# Designing a nanobody against a Rhodococcus Mov34/MPN/PAD-1 family protein

A proline stands out in a loop of the target, a Mov34/MPN/PAD-1 family protein from Rhodococcus, with aspartates on one side and a histidine on the other. The starting nanobody meets this loop with its framework and CDR2, while CDR3 also reaches neighboring helices and a strand. All structures and binding effects here are computed, not measured, and may be mistaken.

Target sequence: MTSRRRTVKRAQQVTITQAALASAEKAAWAALPFETGGILIGWRHEATVHIVDTLEVADGRAESHTYRRIHSAAQKHLDAYLAEHDDPHLGYIGEWHTHPRPQSPSPLDLASLRSVAQQLTSPIALLVVAVDPDRSGTTAHVRIGGRARFNRVTVTAASLDVLP

Starting nanobody: QVQLQESGGGLVQAGGSLRLSCAASGSISKFNVVGWYRQAPGKLRELVAAIRSGDRIYYADSVKGRFTISRDNAKNTVYLQMNSLKAEDTAVYYCNARVSSVGGPDDYWGQGTQVTVSS

Numbering is sequential along each chain, not by an antibody scheme. Mutations are always in the nanobody and are made on the baseline, the best design so far.

1. What happens with Arg98Val + Val102Leu + Asp106Phe? In CDR3, Arg98 hydrogen-bonds to the backbone of target Pro88 and His89, Val102 nestles among target residues including Ala74, Leu78 and Tyr92, and Asp106 meets target Leu120 and Thr121. The design is predicted to bind far worse. It settles into no reliable position on the target, so contacts cannot tell us which mutation is responsible.

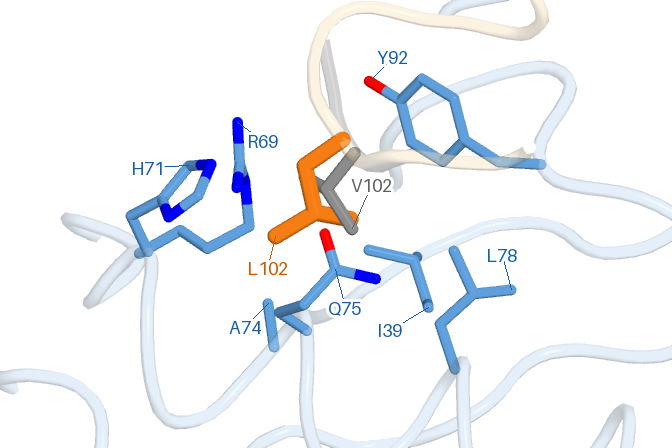
Val102Leu is shown with the old side chain gray, the new one orange, and target residues including Ala74, Leu78 and Tyr92 blue. Here and below, any dashes link polar atoms that lie close in one sampled model; the text goes by what most predictions agree on, which may be fewer bonds.

2. How does Arg52Leu + Arg56Asn + Ser101Tyr fare? Both CDR2 arginines form salt bridges with target Asp86, while Ser101 in CDR3 only grazes the target. The prediction is about level, and the baseline stays. Leu52 lies against target Asp86, Asp87 and Pro88, Asn56 hydrogen-bonds to Asp86, and Tyr101 remains peripheral. Neutral contacts may compensate for the lost charge pairs.

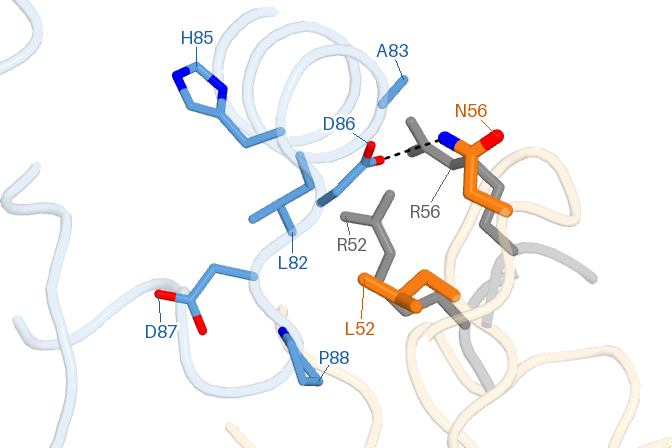
Arg52Leu + Arg56Asn is shown beside target Asp86, Asp87 and Pro88.

3. What about Arg52Met + Asp106Ala? Besides its salt bridge, Arg52 touches target Pro88, and Asp106 hydrogen-bonds to target Thr121. This design comes out ahead in the prediction and becomes the baseline. Met52 rests on target Asp86 and Pro88, while Ala106 makes no lasting contact. A flexible nonpolar chain plausibly suits the proline ring, though either mutation could supply the gain.

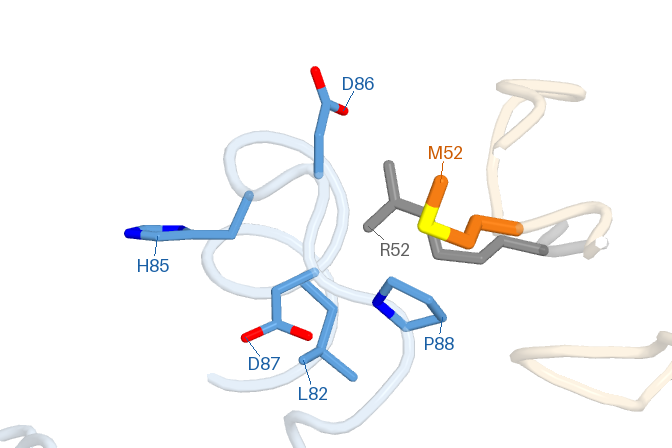
Arg52Met is shown near target His85, Asp86 and Pro88.

4. Where does Arg98Tyr + Pro105Val lead? Arg98 now bonds to the backbone of target Pro88 and Leu90, and Pro105 in CDR3 sits against target Tyr92 and Leu120. Predicted binding is far worse. Tyr98 only skims the target, and Val105 keeps Tyr92 but loses Leu120. The cost may come from the missing hydrogen bonds, the loss of proline's rigidity, or both.

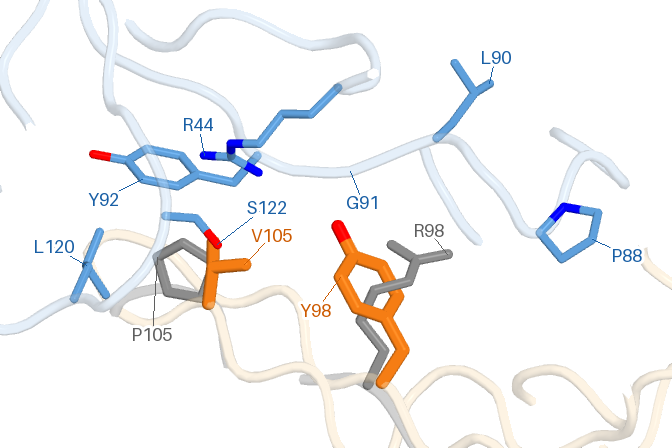
Arg98Tyr + Pro105Val is shown with target Pro88, Leu90, Tyr92 and Leu120.

5. Does Asn32Tyr + Val102Tyr help or hurt? Asn32 in CDR1 has no stable contact, whereas Val102 occupies the pocket lined by target Ile39, Ala74, Leu78 and Tyr92. The pair comes out far behind in the prediction. Tyr32 reaches target Leu82, and Tyr102 hydrogen-bonds to target Arg69 and Glu95, but the nanobody's Gly103 and Pro105 lose their hold on target Tyr92. The added bulk may displace CDR3, outweighing the new bonds.

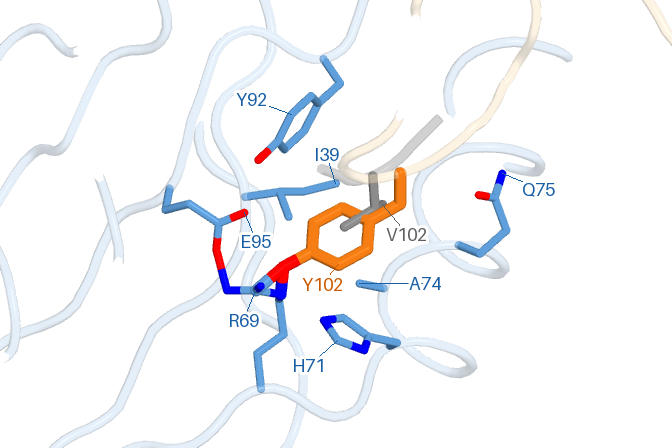
Val102Tyr is shown among target Arg69, Tyr92 and Glu95.

6. What does Tyr58Trp do alone? Tyr58, in CDR2, leans on target Pro88. The design is predicted to bind better and takes over as the baseline. Trp58 covers both Pro88 and His89 of the target, while the nanobody's Arg98 gives up its packing against His89. The broader ring probably fits this loop more fully.

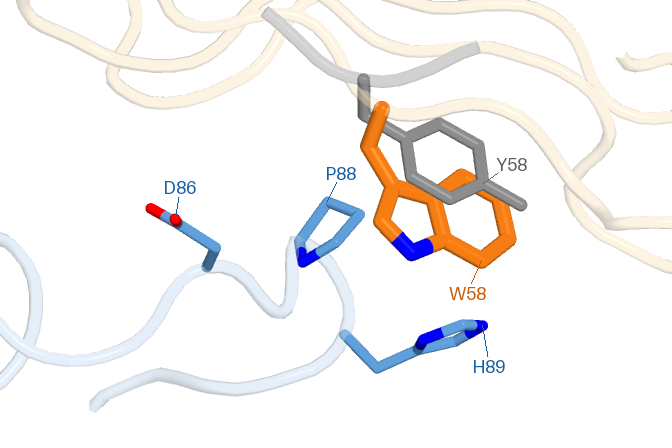
Tyr58Trp is shown next to target Asp86, Pro88 and His89.

7. And Val33Phe? Val33, in CDR1, also touches target Pro88. In the prediction, this design falls far behind. Phe33 still meets Pro88, but the nanobody's Ala50 no longer does, which suggests that the ring crowds a space already filled.

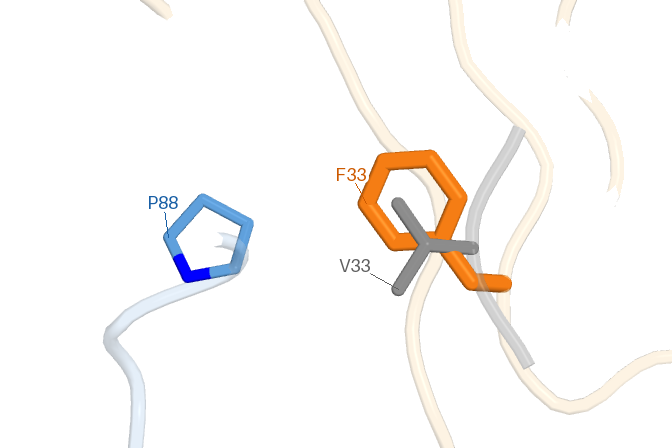
Val33Phe is shown against target Pro88.

8. What follows from Arg98Lys + Ser100Asp + Gly103Ser? These CDR3 residues all make hydrogen bonds, Arg98 to target Pro88 and the others to target Tyr92. Predicted binding hardly changes, so the baseline stands. Lys98 keeps the Pro88 bond, and Asp100 keeps Tyr92 while adding target Gln75 and Leu82. Ser103 loses its bond, however, and the nanobody's Val102 slips from target Ile39 and Leu78. Gains and losses may cancel.

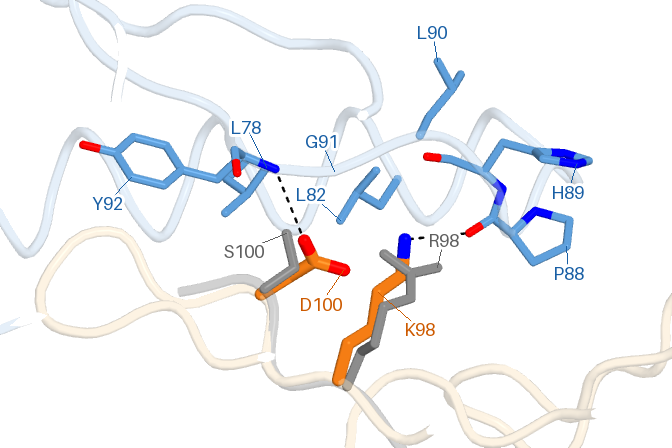
Arg98Lys + Ser100Asp is shown with target Leu82, Pro88 and Tyr92.

9. How does Ser100Asn + Ser101Arg + Gly104Ala compare? Ser100 bonds to the backbone of target Tyr92, while Ser101 and Gly104 only brush the target. It comes out ahead in the prediction, and all three mutations carry forward. Asn100 keeps that bond, packs against target Leu82 and Gly91, and bonds through its backbone to target Gln75. The nanobody's Asp107 also gains a bond to target Ser122. Since Arg101 and Ala104 touch little, Asn100 is a plausible contributor, but its effect is not isolated.

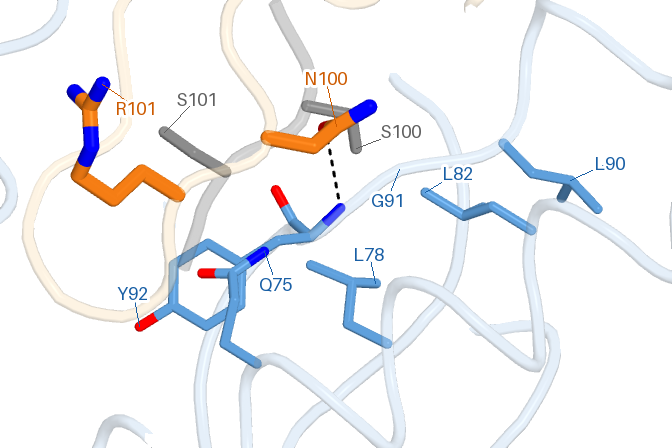
Ser100Asn + Ser101Arg is shown near target Gln75, Leu82, Gly91 and Tyr92.

10. What should we expect of Arg98His + Arg101Gln + Pro105Tyr? Arg98 holds the backbone of target Pro88, Arg101 is peripheral, and Pro105 lies against target Tyr92, Val116 and Leu120. The design is predicted to bind much worse. His98 loses the bond, Gln101 stays marginal, and Tyr105 moves to target Arg44 and Ser122. Histidine may be too short for its position, and tyrosine too large for the nonpolar patch.

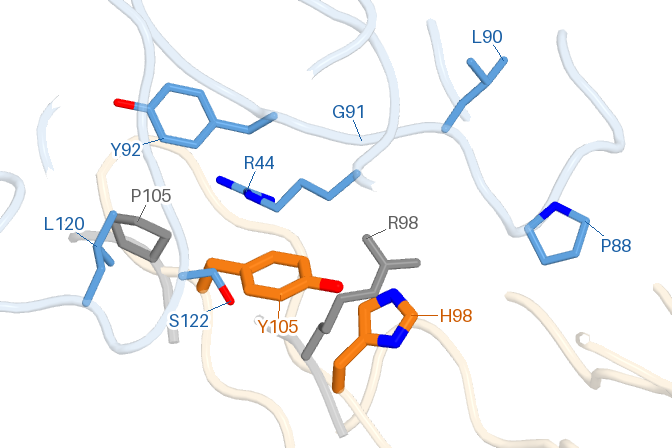
Arg98His + Pro105Tyr is shown with target Arg44, Pro88, Tyr92 and Ser122.

11. Which way does Ala50Tyr + Arg98Leu + Ala104Gln go? Ala50 in CDR2 and Arg98 both contact target Pro88, while Ala104 has no steady partner. The prediction puts it far behind. Tyr50 still touches Pro88 and Gln104 grazes target Gln119, but Leu98 holds nothing, and the nanobody's Leu44 and Trp58 lose target His45 and His89, respectively. Leucine's side chain cannot donate a hydrogen bond, and crowding at position 50 may add to that loss.

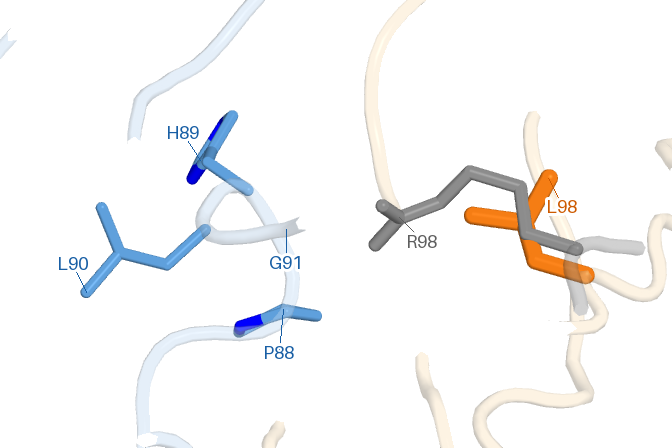
Arg98Leu is shown beside target Pro88, His89 and Leu90.

12. What comes of Gly103Lys? Gly103 now lies at the edge of contact with target Arg69, His71, Tyr92, Glu95 and Val116. The design is predicted to bind about as well as the baseline and is not kept. Lys103 forms a salt bridge with Glu95 and touches Val116, but it also approaches the positive Arg69, whose repulsion may offset the gain.

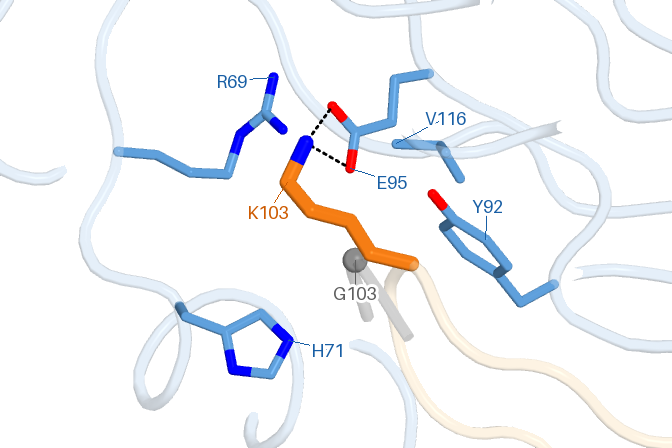
Gly103Lys is shown among target Arg69, Glu95 and Val116.

13. How about Gly103Val, replacing the same lightly engaged glycine? This one is predicted to bind worse. Val103 meets target His71, while its neighbor Val102 loses target Leu78. Unlike serine or lysine, valine branches close to the backbone, which may distort this turn of CDR3.

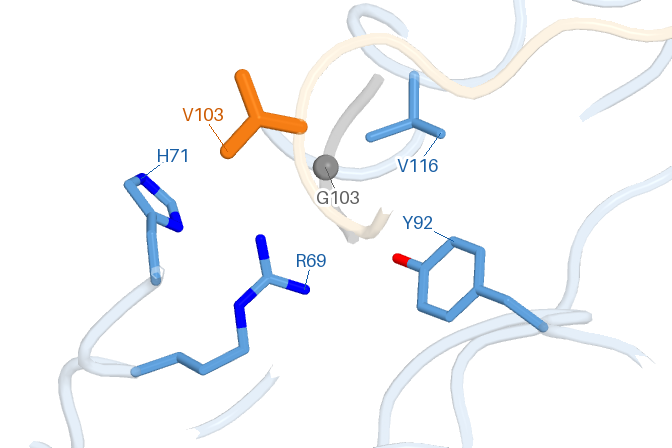
Gly103Val is shown near target Arg69, His71 and Tyr92.

14. Where does Met52Leu + Val102Ala + Pro105Val land? Met52 touches target Asp86 and Pro88, Val102 fills its pocket, and Pro105 covers its nonpolar patch. It comes out far behind in the prediction. Leu52 keeps the same partners, but Ala102 loses target Ile39, Arg69 and Leu78, and Val105 loses target Val116 and Leu120. Thinner CDR3 packing is the likely cause.

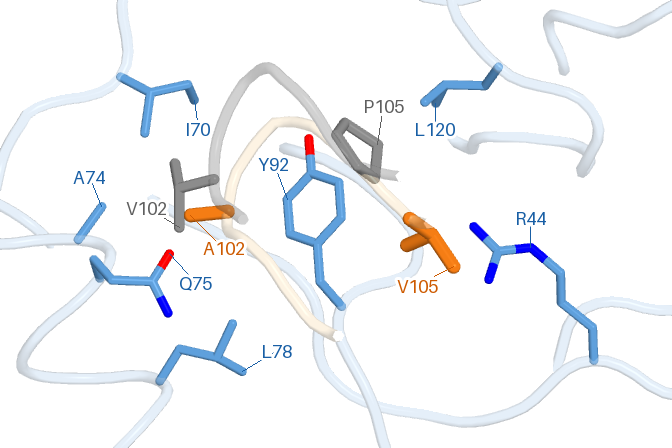
Val102Ala + Pro105Val is shown with target Ala74, Leu78, Tyr92 and Leu120.

15. What does the reversal Trp58Tyr do? Trp58 spans target Pro88 and His89. Predicted binding is about the same, and the baseline keeps tryptophan. Tyr58 retains only Pro88, and the nanobody's Asp107 loses its bond to target Ser122. The contacts do not explain the tie; tryptophan's earlier advantage may depend on the surrounding sequence.

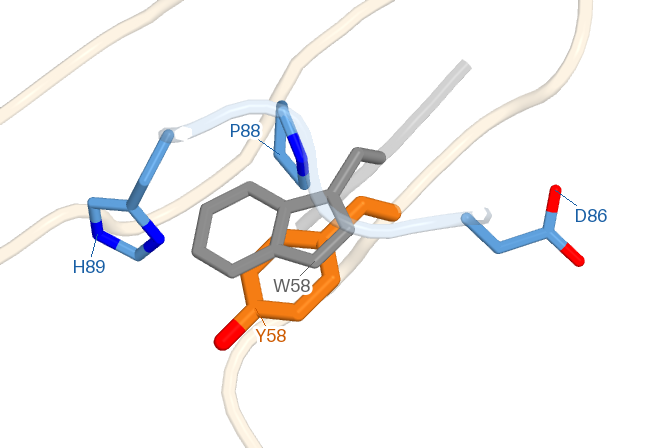
Trp58Tyr is shown next to target Asp86, Pro88 and His89.

The best design overall is design 9, which carries Arg52Met + Tyr58Trp + Ser100Asn + Ser101Arg + Gly104Ala + Asp106Ala. It is predicted to bind far better than the starting nanobody, with a confidently modelled interface.

Final nanobody: QVQLQESGGGLVQAGGSLRLSCAASGSISKFNVVGWYRQAPGKLRELVAAIMSGDRIWYADSVKGRFTISRDNAKNTVYLQMNSLKAEDTAVYYCNARVNRVGAPADYWGQGTQVTVSS

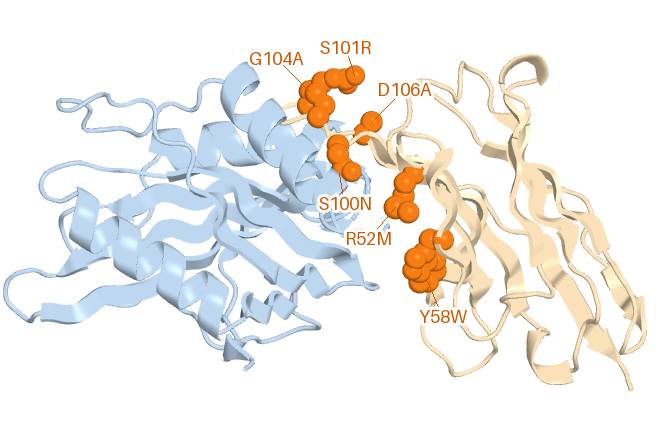
The whole final complex is shown with the target pale blue, the nanobody pale orange, and side chains that differ from the start as orange spheres.

What, then, does this target want from a binder? In CDR3, the predictions favor a long, positive hydrogen-bond donor at position 98 for the backbone of target Pro88, valine at 102 for the pocket by target Leu78, and proline at 105 against target Tyr92, Val116 and Leu120. Every design departing from these falls far behind, although each carries other mutations too. Asparagine at 100 suits the backbone of target Tyr92, and glycine suffices at 103.

Around target Pro88, the predictions favor close nonpolar packing from framework Leu47, methionine at 52 and an aromatic ring at 58, with the nanobody's Arg56 pairing with target Asp86. They argue against a bulky ring at 33 and possibly 50, valine at 103, and either enlarging or shrinking Val102, even when a larger side chain brings new hydrogen bonds.